Side-chain swaps in a nanobody against a Like-Sm ribonucleoprotein core

This site on the Like-Sm ribonucleoprotein core from Thermoprotei posed a mixed chemical problem. Its β-strands presented backbone groups in need of hydrogen-bond partners, along with greasy methionine, valine, leucine and isoleucine side chains set among arginines and an aspartate. A binder had to cover the nonpolar surface without leaving the polar groups stranded.

Target sequence: MSTNQQKPSITPMRILRGSMNKSILVKVKEGSEYIGRLVMTDATMNVVLEDATEFSDGGKDVVAKYGRILIRGSQILFICVDYTEAKLRQASGV

Starting nanobody: QVQLVESGGGMVQPGGSLRLSCAASGFTSDDLLLSWVRRAPGKGPEWVSTILVFTGATSYADSVKGRFTISRDNAKNTLYLQMNSLKPEDTALYYCTAHELAVPGSPEPDKEYWGQGTQVTVSS

All structures and outcomes here were computed predictions, untested by experiment. Residues are numbered sequentially along each chain, not by an antibody scheme, and belong to the nanobody unless assigned to the target.

At the start, CDR3 lay along a target strand, with Ala102 making backbone hydrogen bonds to the target's Arg68 and Leu70, and Leu101 and Pro104 packing on either side. CDR2 covered the region around the target's Met40 and Asp42, while Asp31 in CDR1 formed a salt bridge with target Arg72. Each step made swaps in the best design so far, the incumbent, and was judged against it.

1. Swapping serine 59 to valine and valine 103 to tryptophan gave a nanobody predicted to bind more weakly. Val59 in CDR2 settled against the target's Met40, which serine had only grazed, while Trp103 in CDR3 stayed as marginal to target Ile69 and Leu70 as valine had been. These contacts did not explain the loss.

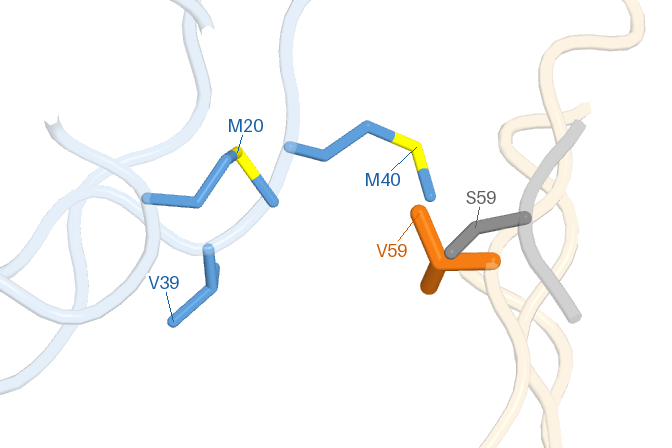
Serine 59 to valine, with the old side chain in gray, the new one in orange, and target Met20, Val39 and Met40 in blue. Throughout, dashed lines are the polar contacts of just the one model drawn; the text goes by what most predictions agree on, which may be fewer bonds.

2. Phenylalanine 54 to tryptophan and threonine 58 to leucine, both in CDR2, left predicted binding about the same. The larger ring rested on the same target residues, Asn46 and Arg72, and position 58 still only brushed target Met40. The added bulk found no new partner, and the starting design remained the incumbent.

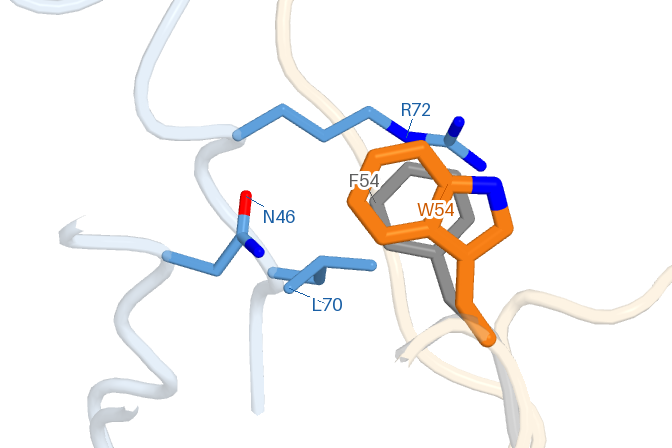
Phenylalanine 54 to tryptophan, beside target Asn46, Leu70 and Arg72.

3. With alanine 102 to glycine and aspartate 110 to threonine in CDR3, predicted binding was essentially unchanged. Glycine kept the backbone pairing but gave up packing against the target's Tyr66 and Ile69, and Thr110 lost the aspartate's hold on target Gly67 and Arg68. New hydrogen bonds, from the Gly105 backbone to target Tyr66 and from Glu108 to the backbone of target Arg68, may have compensated. Neither swap was kept.

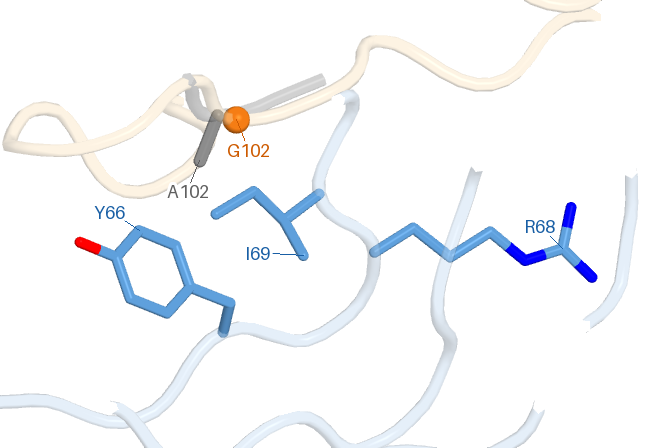
Alanine 102 to glycine, with target Tyr66, Arg68 and Ile69.

4. The variant carrying aspartate 31 to asparagine and phenylalanine 54 to leucine was predicted to bind more tightly and became the incumbent. Asn31 still lay against the target's Leu70 but gave up the salt bridge to target Arg72. Leu54 kept contact with that arginine while leaving target Asn46. Exposed salt bridges often contribute little because water competes for both charges, but the contacts offered no clear reason for a gain.

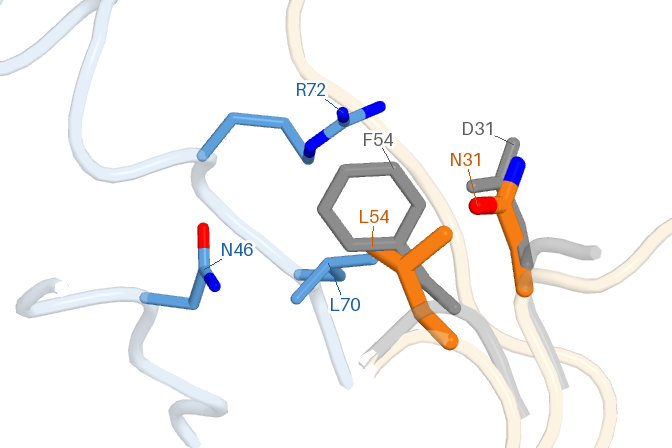
Phenylalanine 54 to leucine and aspartate 31 to asparagine, near target Asn46, Leu70 and Arg72.

5. Leucine 52 to valine, with threonine 58 to serine, weakened predicted binding. Val52 still reached the target's Met40, and Ser58 skimmed it. The larger changes were next door, where Leu54 left target Arg72 and Thr55 exchanged its hydrogen bond and packing with target Asp42 for contact with target Asn46. Trimming these side chains may have let CDR2 settle differently.

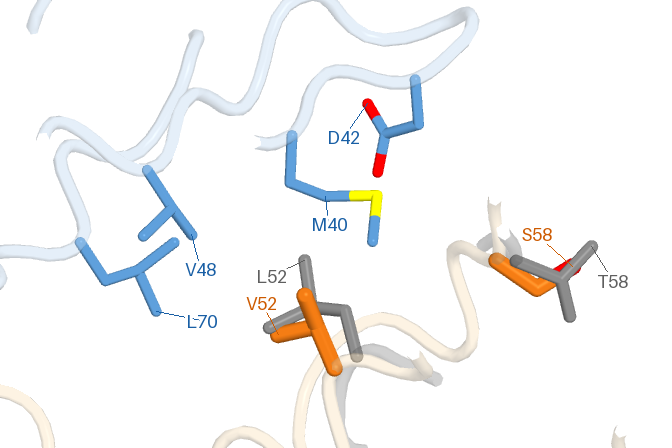
Leucine 52 to valine and threonine 58 to serine, with target Met40, Asp42, Val48 and Leu70.

6. After proline 104 to valine and glutamate 108 to arginine, the nanobody was predicted to bind more weakly. Val104 retained the proline's packing with the target's Tyr34, Ile69 and Ile71, and added backbone hydrogen bonds to target Leu70 and Gln75. Arg108 lost the glutamate's glancing contact with target Gly67 and Arg68. Proline's ring restrains a loop, and that stiffness may have been worth more than the extra bonds.

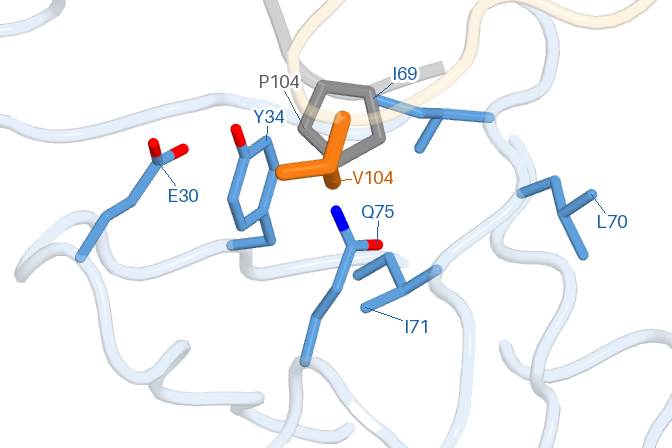
Proline 104 to valine, among target Tyr34, Ile69, Leu70, Ile71 and Gln75.

7. Threonine 55 to glutamine and alanine 57 to tyrosine produced a design predicted to bind far more weakly. Tyr57 spread over the target's Met40, Thr41 and Asp42, which alanine had scarcely reached. However, Gln55 lost the hydrogen bond to that aspartate, and Leu54 came away from target Arg72. The new aromatic packing apparently could not replace a short hydroxyl donor beside the carboxylate, and may itself have displaced the loop.

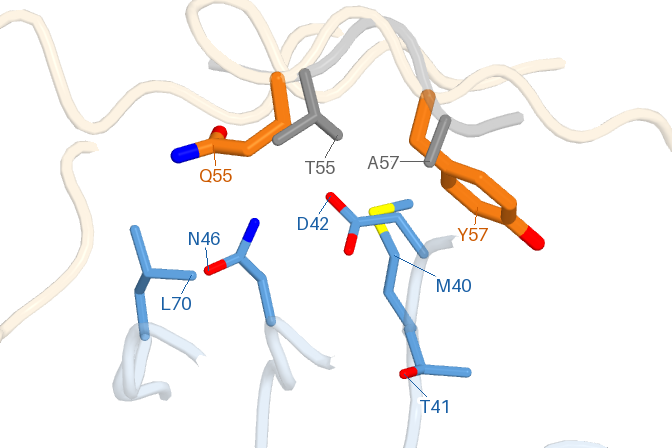
Alanine 57 to tyrosine and threonine 55 to glutamine, near target Met40, Thr41, Asp42 and Asn46.

8. Alanine 102 to isoleucine came with glutamate 108 to alanine, and predicted binding was far weaker. The nanobody could no longer be placed reliably on the target, so its new contacts were unknown. Ala102 had sat against the target's Tyr66 and Ile69 within the backbone pairing, whereas Glu108 had been peripheral. Crowding by the β-branched isoleucine was thus a plausible, though unproven, cause.

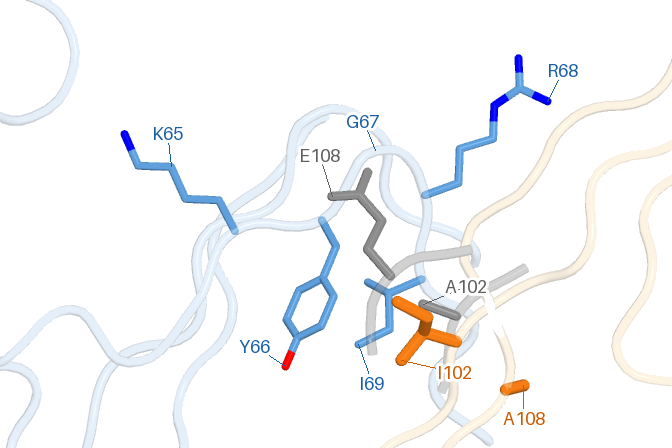
Alanine 102 to isoleucine and glutamate 108 to alanine, with the target stretch from Lys65 to Ile69.

9. Asparagine 31 to tyrosine, together with glutamate 108 to arginine, made no appreciable difference to predicted binding. Tyr31 leaned on the target's Leu70 as asparagine had, and Arg108 again found no lasting partner. The incumbent stayed, but the tolerance of arginine here pointed toward the proline swap as the likelier problem in step 6.

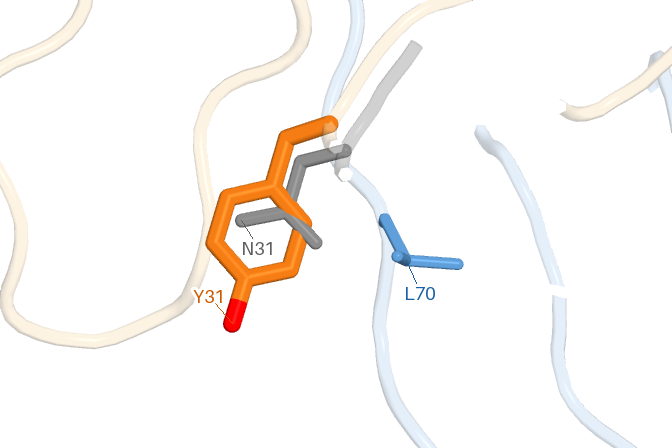
Asparagine 31 to tyrosine, beside target Leu70.

10. A design combining alanine 102 to proline with proline 104 to valine was predicted to bind more weakly. Proline has no amide hydrogen to donate, and position 102 accordingly lost its backbone bond to the target's Arg68 while keeping the one to target Leu70. Val104 repeated its earlier contacts and Val103 gained packing with target Leu70, but Leu101 left target Val48. The incomplete strand pairing probably contributed to the loss.

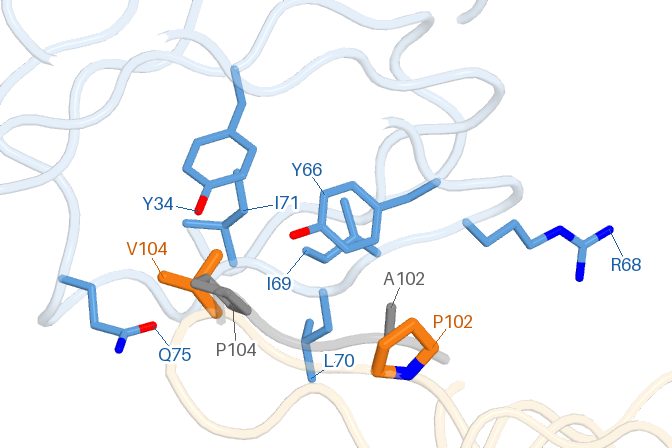
Proline 104 to valine and alanine 102 to proline, along target Tyr66, Arg68, Ile69, Leu70 and Ile71.

11. Weaker binding was predicted for leucine 54 to phenylalanine paired with serine 106 to glycine. The ring met the target's Arg72 just as leucine had, Gly106 lost a faint contact with target Tyr66, and Thr55 picked up target Asn46. These small shifts explained little, although the result agreed with step 4 in suggesting a preference for leucine at 54.

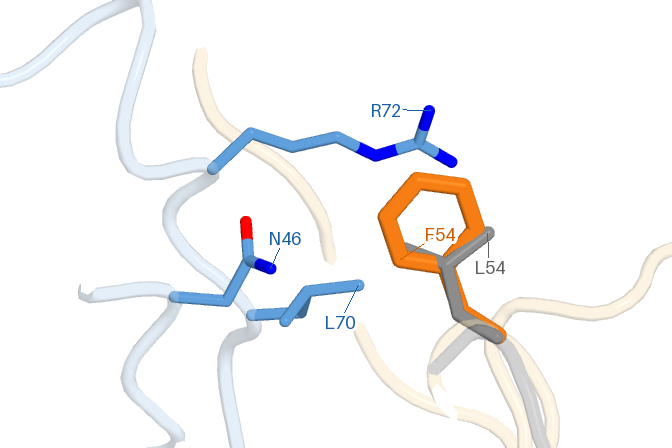
Leucine 54 to phenylalanine, near target Asn46, Leu70 and Arg72.

12. Alanine 57 to valine and alanine 102 to glutamine gave a variant predicted to bind more weakly. Val57 made firmer contact with the target's Asp42, and Gln102 kept the alanine's interactions while adding a hydrogen bond to the backbone of target Gly67. The cost was not evident in the contacts. It might have come from shielding a carboxylate with a nonpolar group, or from immobilizing a flexible glutamine.

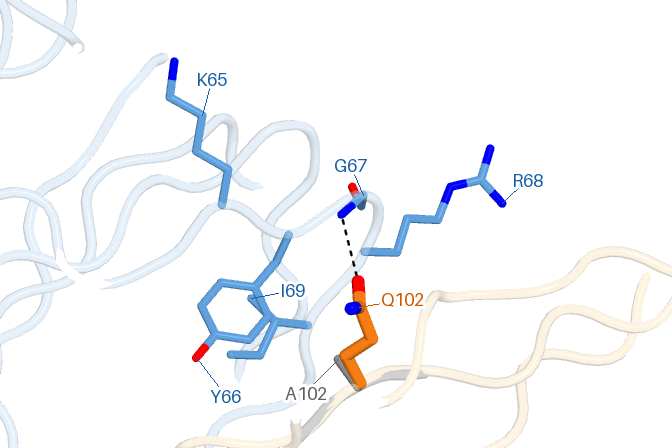
Alanine 102 to glutamine, beside target Tyr66, Gly67, Arg68 and Ile69.

13. With alanine 102 to tyrosine and serine 106 to tryptophan, predicted binding weakened. Tyr102 still lay against the target's Tyr66 and Ile69 but lost the backbone bond to target Arg68, and Trp106 made no persistent contact. Gains elsewhere, including a hydrogen bond from Asn31 to target Arg72, apparently fell short. The bulky ring at 102 may have pried the paired strands apart.

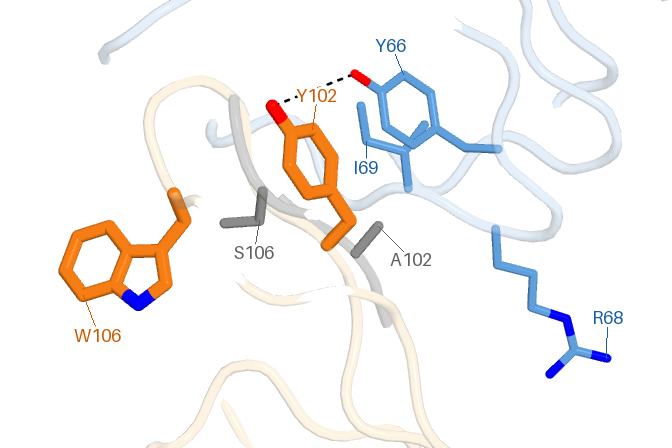
Alanine 102 to tyrosine and serine 106 to tryptophan, with target Tyr66, Arg68 and Ile69.

14. Leucine 54 to phenylalanine and proline 104 to alanine yielded a nanobody predicted to bind more weakly. Phe54 stayed on the target's Arg72. Ala104 kept target Tyr34 and Ile71 and gained a backbone bond to target Leu70, but no longer reached target Ile69. Asn31, Val103 and Pro107 also gained contacts. As with valine, freeing the amide at 104 brought no net benefit, though the phenylalanine could have shared the blame.

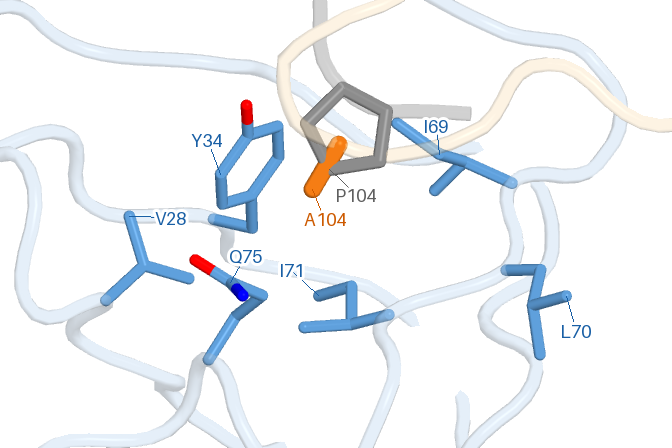
Proline 104 to alanine, among target Tyr34, Ile69, Leu70 and Ile71.

15. When leucine 54 to arginine was combined with glycine 105 to leucine, the design was predicted to bind far more weakly. Arg54 still lay against the target's Arg72, bringing like charges together, and repulsion was a likely cost. Leu105 lost the glycine's light touch on target Tyr34 and may also have restricted the shapes open to CDR3.

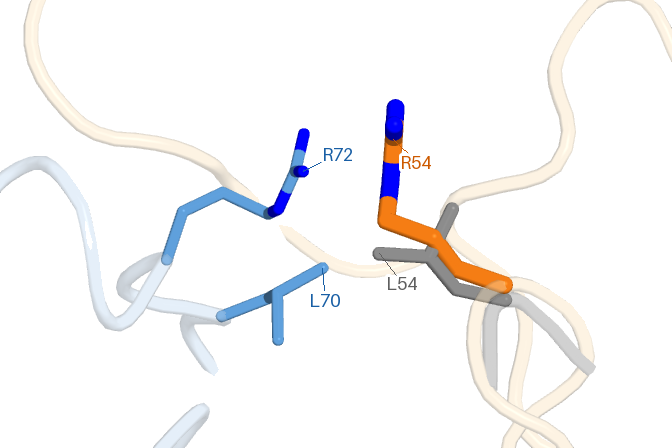
Leucine 54 to arginine, beside target Leu70 and Arg72.

16. Threonine 55 to serine and proline 107 to arginine gave a design predicted to bind more tightly, and both swaps passed into the incumbent. Ser55 preserved the hydrogen bond and packing with the target's Asp42, and position 107 had no stable target contact before or after. The gains lay elsewhere: Leu33 reached target Met40, Leu54 reached target Asn46, and Asp110 bonded to the backbone of target Gly67. Removing a methyl group or a proline's constraint may have let the loops seat better.

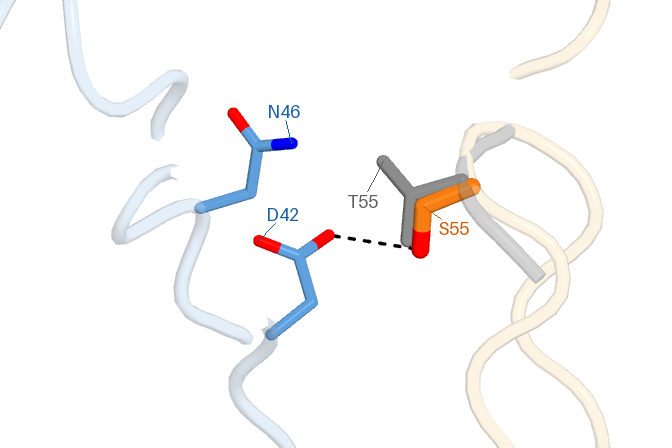
Threonine 55 to serine, with target Asp42 and Asn46.

17. Leucine 33 to tyrosine in CDR1 and leucine 52 to isoleucine in CDR2 sharply weakened predicted binding. Tyr33 kept the target's Met40 and hydrogen-bonded to target Arg68, but lost the leucine's contact with target Val48. Ile52 remained on the methionine, while Leu54 slipped off target Asn46. This nonpolar patch seemed to suit the shape of leucine, although the effects of the two swaps could not be separated.

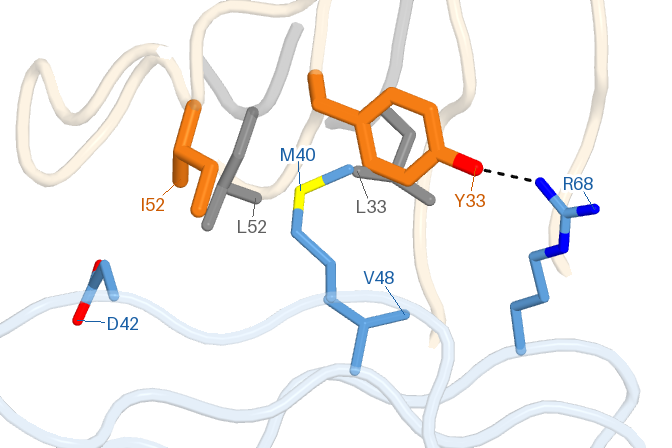
Leucine 33 to tyrosine and leucine 52 to isoleucine, near target Met40, Val48 and Arg68.

18. The variant with leucine 101 to histidine and aspartate 110 to phenylalanine was predicted to bind far more weakly, and no trustworthy arrangement of the complex emerged. Leu101 had nestled among the target's Val48, Arg68 and Leu70, and Asp110 had bonded to the backbone of target Gly67 and Arg68. Histidine is more polar than leucine, and a phenyl ring cannot make those bonds. Since step 3 had tolerated losing the aspartate, suspicion fell on the histidine or on the phenylalanine's bulk.

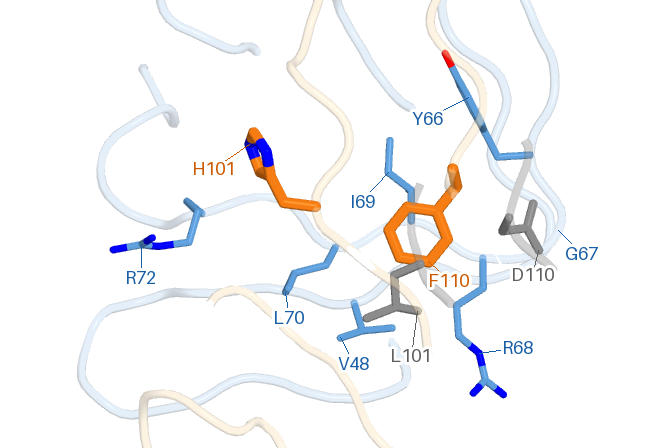
Aspartate 110 to phenylalanine and leucine 101 to histidine, with target Val48, Gly67, Arg68 and Leu70.

19. Leucine 54 to phenylalanine and serine 55 to threonine restored the starting CDR2, and the result was predicted to bind more weakly. Position 54 still touched the target's Asn46 and Arg72, and position 55 still bonded to target Asp42, but Leu33 lost target Met40. The larger pair perhaps hindered the seating of neighboring residues.

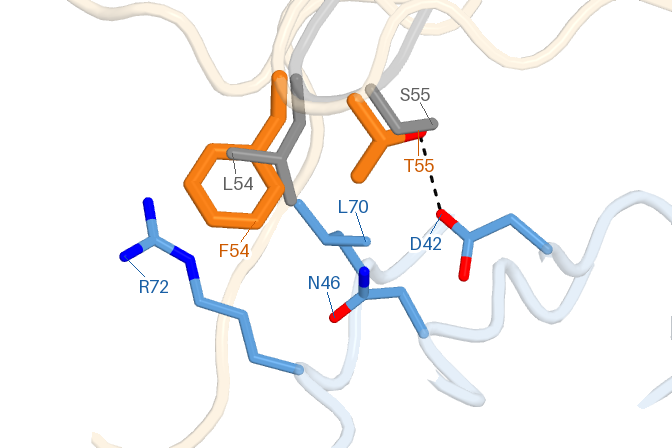
Leucine 54 to phenylalanine and serine 55 to threonine, beside target Asp42, Asn46 and Arg72.

The best design of the series was the incumbent from step 16: QVQLVESGGGMVQPGGSLRLSCAASGFTSDNLLLSWVRRAPGKGPEWVSTILVLSGATSYADSVKGRFTISRDNAKNTLYLQMNSLKPEDTALYYCTAHELAVPGSREPDKEYWGQGTQVTVSS

It carried aspartate 31 to asparagine, phenylalanine 54 to leucine, threonine 55 to serine and proline 107 to arginine. It was predicted to bind far more tightly than the start, with moderate confidence in the modelled interface.

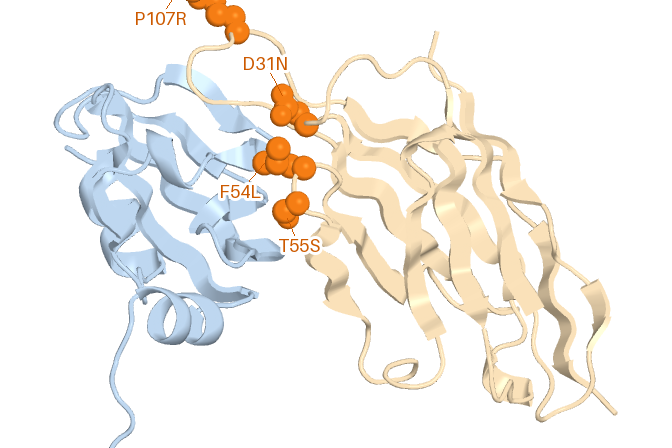
The final complex, with the target in pale blue, the nanobody in pale orange, and side chains that differ from the start as orange spheres.

The predictions favored a binder whose CDR3 paired backbone to backbone with the target's Arg68 and Leu70. That went with a small residue at 102, alanine or possibly glycine, flanked by nonpolar Leu101 and by Pro104 against target Tyr34, Ile69 and Ile71. His99 and Asp110 supported the contact at target Arg68, though the aspartate was replaceable in one setting. Leu33, Thr50 and Leu52 covered target Met40. Nearby, the preferred combination was leucine at 54 against target Asn46 and Arg72, and a small hydroxyl side chain at 55 for target Asp42. Position 31 needed no negative charge.

With the caution that swaps always came in pairs, the predictions argued against proline or larger side chains at 102, replacing Pro104, reshaping the leucines at 33, 52 and 101, and putting a positive charge beside the target's Arg72. They favored keeping the strand pairing and compact nonpolar packing intact over adding bulk or extra hydrogen bonds.